A lone tryptophan stands out among the helices and proline-rich tail that form the site on the target, a hemerythrin domain-containing protein from Streptomyces. The binder is an 83-residue miniprotein.

Target sequence: MPTTTDAARPREVRTLADKLLEVHDWLREQLGHLRAEAAAHLDARAAHQGPGAPPAPGLGLQIRQRCLEFCDALTFHHTGEDEHVFPGVLEHHPDLREPLARLAAEHRDMARLKERLLALLDDITTTDPEEFRTEFDALAGLLTAHLDHEEGWLVPVLADVPFPPGPPS

Starting binder sequence: MTSREELYAAIERESRRIAREMIERGIDPERAADEALAALVARFFPDASEAEKRRIFDEYRRVFLELLLANIFFYIPGREEEQ

This is the structural model for those sequences.
């Protein structure tokens, strides 16, 4: 099955729905990168055969730094949606009030998800690998479910919004 | 290029700059856009009356905020995209 992005081909952007999907595809890609890096760290830890630290002292810091960047991007994306996108959609589609309110509530859940993800990565040197993978997959699944949920409600209405806007008529 | 075409091109550039500053420094993007737009209108329409400058400001404000919103959606932190 091909990846959602078919990473060799950029999405052509003609509407605001295309922009949302581009950002969401990028977020999914970053989550996949974090999974792969964490898996590589766990494999290197097992190959070392000693108790204690990961293969290099800085490797855990690099993964954590990338997780912080991902969490910042997610926070920024949710802030833009809560403050700008959702109110704009609601202005033209008042029937979407309840689904948009649920999506905004999910953004608050994502704040707690980000904390759990960072804590999990802080413990990558000591956590049982299977326990780590199970928890990481649960957190990644929650994020992916949120992105899918958001797309289900927003793509159909944002597909009617040309992007970029032209100069005023 | 007309003054209106120059204004629109400058708005596109400023919306990218402001989106980055919002992300990196936490500035208020609507206030920054209003300040930038007022300065751009003054720059590209120096002979216009204050009433005319206000009309141009009001005319372009919506598209500025729309471009700003879109640039927020495009922000990808930590990328080495500078040329």

All structures and changes in binding described here are computed, and none is measured. Each mutant is ranked against the parent, the best design up to that point, and all substitutions are in the binder.

## Mutant 1

Glu59 to Asp and Tyr60 to Pro are made together in helix 3. The starting design has no reliable pose, so its contacts are unknown. The pair is predicted to impair binding and is dropped. Proline may disrupt the helix, although this mutant cannot separate the two effects.

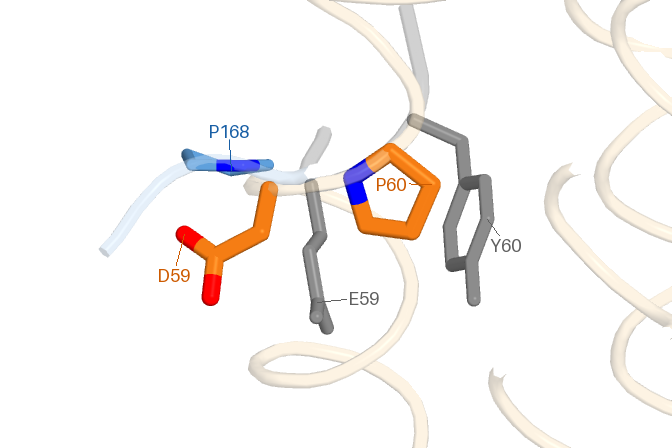
Glu59 to Asp and Tyr60 to Pro near target Pro168, with old side chains gray, new ones orange and target residues blue. In every panel, a dashed line is a polar contact in that particular model; a bond that most other predictions lack is treated as absent in the text.

## Mutant 2

Arg79 to Leu removes a positive charge from the binder's C-terminal loop, where the original contacts are uncertain. The substitution is predicted to be harmless, and the parent stays. The mutant also lacks a dependable pose, leaving no contacts to interpret.

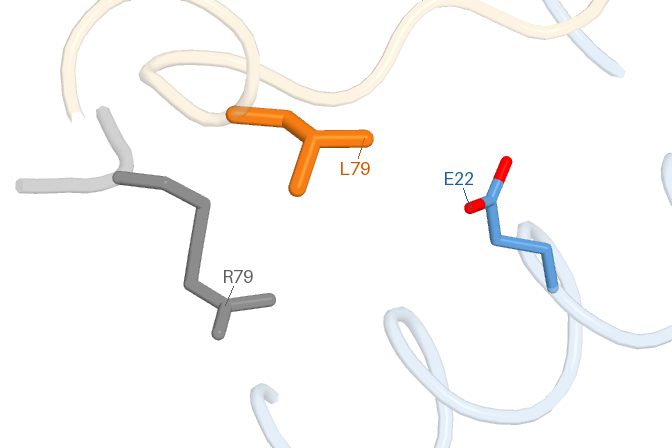
Arg79 to Leu near target Glu22, with the old binder laid onto the new pose.

## Mutant 3

Phe74 to Gln replaces an aromatic ring of helix 3, its partners unknown, with a polar amide. This is expected to reduce affinity and is not kept. The pose remains unresolved, but the loss suggests that nonpolar bulk matters here.

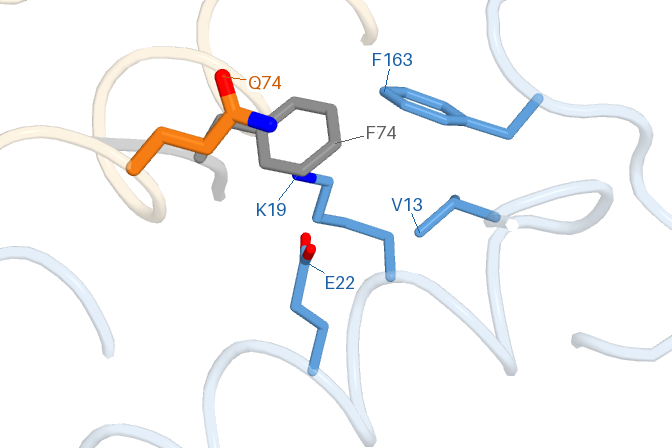
Phe74 to Gln, with target Val13, Lys19, Glu22 and Phe163.

## Mutant 4

Glu59 to His exchanges an acid with no assignable contacts for an imidazole ring. Affinity is expected to stay about level, so the parent stands. The negative charge appears dispensable in this background.

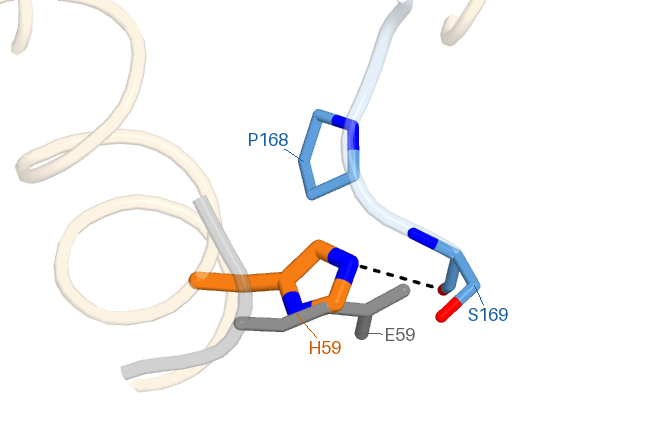
Glu59 to His, with target Pro168 and Ser169.

## Mutant 5

Glu59 to Asp, now alone, shortens the same side chain while keeping its charge. It is predicted to be tolerated, without gain, and is not carried forward. By inference, Tyr60 to Pro accounts for the loss in mutant 1, through either helix distortion or removal of the ring.

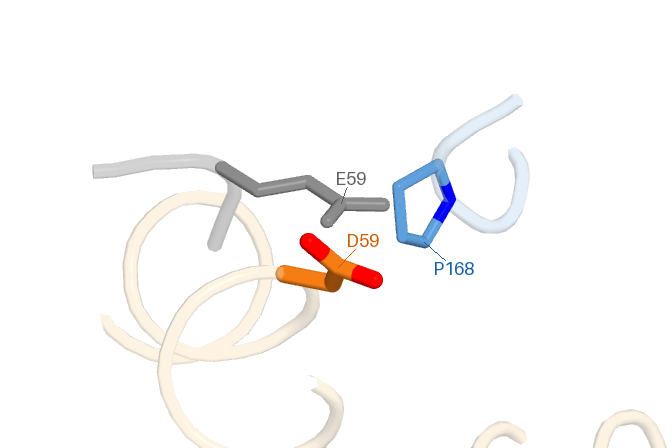
Glu59 to Asp, with target Pro168.

## Mutant 6

Phe74 to Asn puts a shorter amide in place of the ring, whose contacts are still undefined. The substitution is predicted to be damaging, and phenylalanine stays. No trustworthy pose explains it, but both amides point to a need for a large hydrophobic side chain.

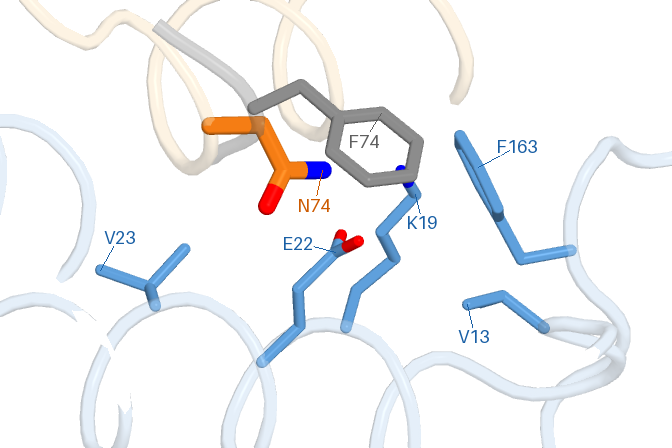
Phe74 to Asn, with target Val13, Lys19, Glu22, Val23 and Phe163.

## Mutant 7

Phe73 to Ala trims the neighbouring ring in helix 3, also without known partners, to a methyl group. This is expected to enhance affinity greatly, and the mutant becomes the parent.

The binder now has a defined pose, in which Ala73 rests against target Gly80 and makes a backbone hydrogen bond to target His77. Because glycine has no side chain, another helix can approach it closely. The bulky phenylalanine probably obstructs that approach.

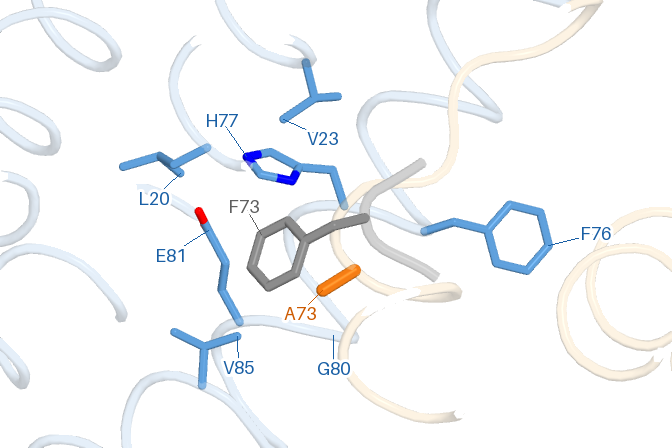
Phe73 to Ala, with target residues including Phe76, His77, Gly80 and Glu81.

## Mutant 8

Ile23 to Tyr alters a helix 1 residue that lies against target Phe76. The substitution is predicted to improve binding by a wide margin and is carried forward.

Tyr23 keeps the contact with target Phe76 and also reaches target Ala73, while binder Ile72 and Tyr75 now meet Phe76 as well. The longer aromatic side chain seems to help close a hydrophobic cluster around the target ring.

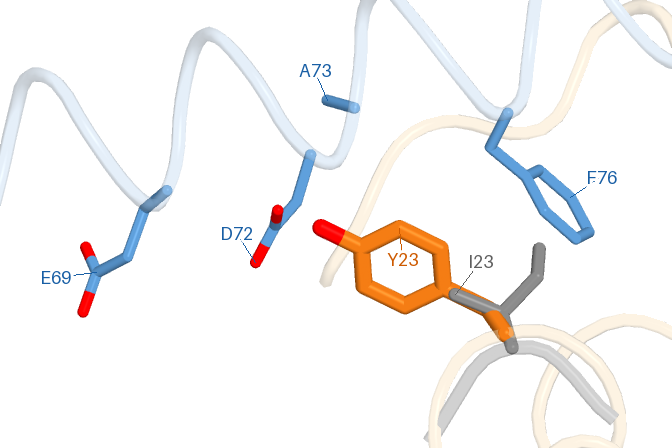
Ile23 to Tyr, with target Glu69, Asp72, Ala73 and Phe76.

## Mutant 9

Leu67 to Met changes a helix 3 residue that touches Phe163, Pro164 and Pro165 in the target's tail. Little change in affinity is expected, and the parent is retained. Methionine contacts only Pro165, which suggests that a precise fit is unnecessary here.

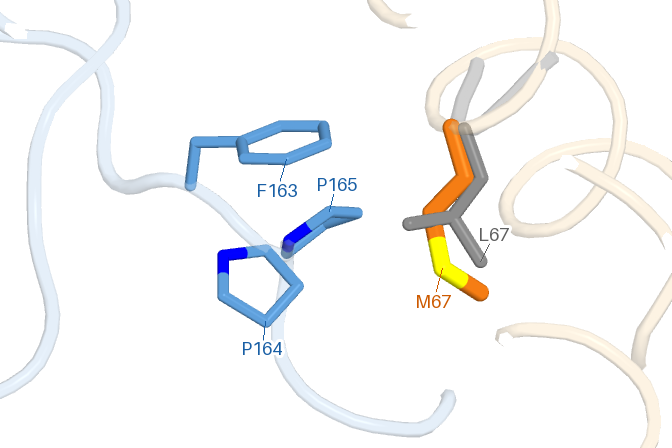
Leu67 to Met, with target Phe163, Pro164 and Pro165.

## Mutant 10

Tyr23 to Pro removes the ring that spans target Ala73 and Phe76. It is predicted to be harmful, so tyrosine stays. Proline still touches Phe76 but loses Ala73. Its shorter reach and its inability to donate a backbone hydrogen bond within helix 1 may both contribute.

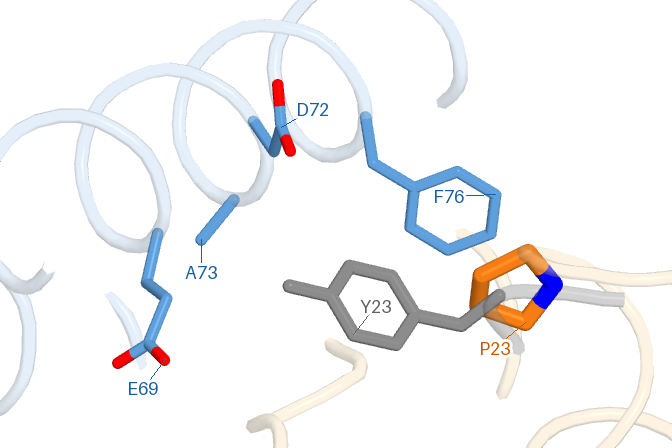
Tyr23 to Pro, with target Glu69, Asp72, Ala73 and Phe76.

## Mutant 11

Leu67 to Ile and Leu69 to His are combined in helix 3. In the parent, Leu67 meets target Phe163, Pro164 and Pro165, and Leu69 meets target His84. Together the substitutions are predicted to be advantageous, and both pass into the new parent.

Ile67 retains Phe163 and Pro165, and His69 stays against His84. Pairing two imidazole rings may suit this partly polar spot, but the contacts do not clearly explain the gain, and neither substitution can be credited alone.

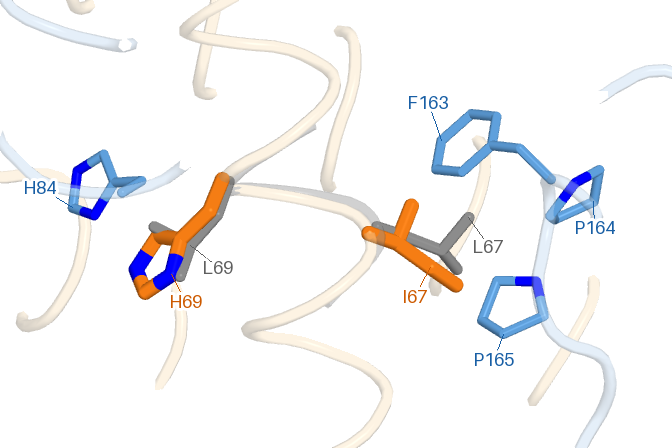
Leu67 to Ile and Leu69 to His, with target His84, Phe163, Pro164 and Pro165.

## Mutant 12

Glu59 to Leu makes a side chain that now rests on target Pro168 fully nonpolar. The predicted effect is neutral, and glutamate stays. Leucine touches the same proline, consistent with the indifference to histidine and aspartate at this position in the starting design.

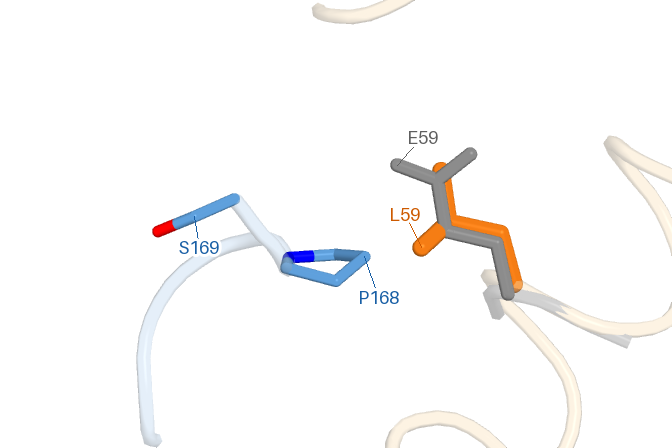
Glu59 to Leu, with target Pro168 and Ser169.

## Mutant 13

Glu66 to Tyr enlarges a helix 3 residue that only grazes target Pro165. Binding is predicted to be much the same, leaving the parent in place. Tyrosine lies against target Phe163 and Pro165, but binder Val63 loses its contact with Pro165, so the two changes may cancel.

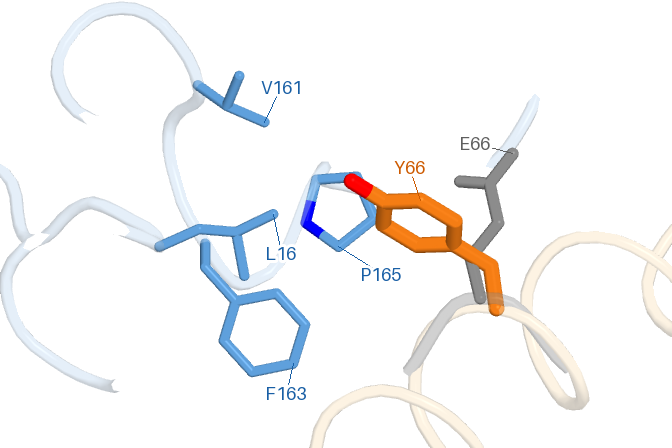
Glu66 to Tyr, with target Leu16, Val161, Phe163 and Pro165.

## Mutant 14

Ile67 to Glu puts a charge on a residue that contacts target Phe163 and Pro165. The substitution is predicted to be tolerated but brings no gain and is not kept.

Glutamate holds both contacts, perhaps through its methylene groups, while binder Glu12 parts from target Pro164 and binder Val63 from Pro165. The contacts do not explain why these losses cost so little.

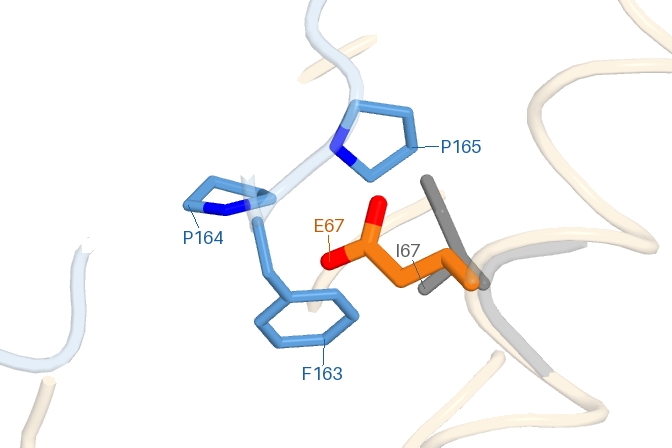
Ile67 to Glu, with target Phe163, Pro164 and Pro165.

## Mutant 15

Ala51 to Glu adds an acid early in helix 3, at a position with no persistent contact with the target. It is predicted to be harmless, and the parent is unchanged. Glutamate likewise finds no partner and presumably faces solvent.

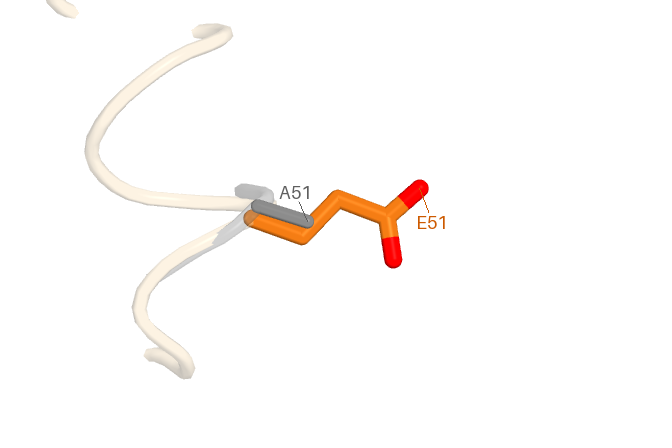
Ala51 to Glu, with no target residue near enough to be drawn.

## Mutant 16

Tyr75 to Arg and Pro77 to Lys add positive charges to the binder's C-terminal loop. In the parent, Tyr75 touches target Phe76, and Pro77 sits against target Trp26 and Ala73. The pair is expected to reduce affinity and is discarded.

Arg75 still reaches Phe76, whereas Lys77 makes no lasting contact. Loss of proline's packing and rigidity is a plausible cause, but removal of the tyrosine ring could also contribute.

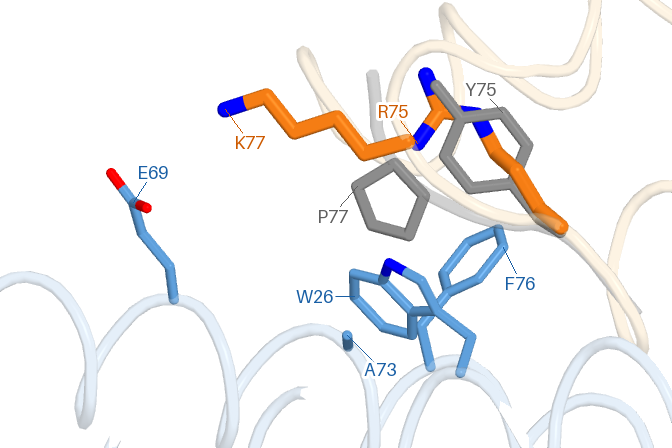
Tyr75 to Arg and Pro77 to Lys, with target Trp26, Glu69, Ala73 and Phe76.

## The best design and what the target favors

Mutant 11 ranks highest and is predicted to bind far better than the starting design. It carries Ile23 to Tyr, Leu67 to Ile, Leu69 to His and Phe73 to Ala, and its interface is modelled with confidence.

Final binder sequence: MTSREELYAAIERESRRIAREMYERGIDPERAADEALAALVARFFPDASEAEKRRIFDEYRRVFLEILHANIAFYIPGREEEQ

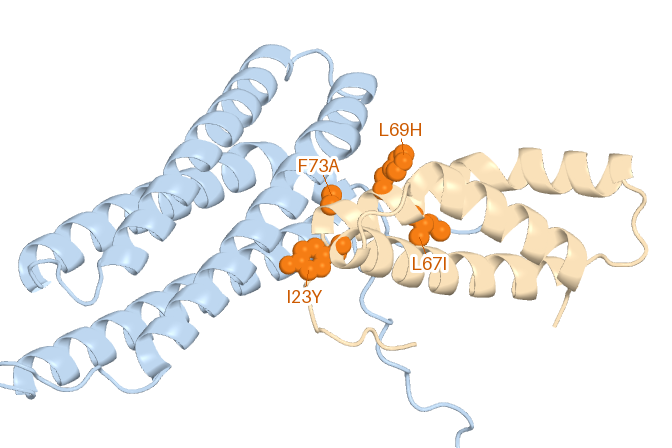
The whole final complex, with the target pale blue, the binder pale orange and side chains that differ from the start as orange spheres.

The predictions favor a small residue beside a large hydrophobic one at the end of binder helix 3. Ala73 fits against target Gly80, while Phe74 lies among target Leu16, Lys19, Leu20, Val23, His77 and Val85. They also favor tyrosine at binder position 23, which joins Met22, Ile72 and Tyr75 around target Phe76.

In the binder's loop, nonpolar Ile76 and Pro77 cover target Trp26, and binder Glu81 forms a salt bridge with target Lys19, whose contribution is untested. Binder Ile67 and His69 are favored as a pair. The target's tail appears less selective, since binder positions 59, 66 and 67 accept both charged and uncharged side chains.

The predictions argue against a bulky ring at binder position 73, polar amides at 74, proline at helical position 23 and probably 60, and the joint replacement of Tyr75 and Pro77 with basic residues.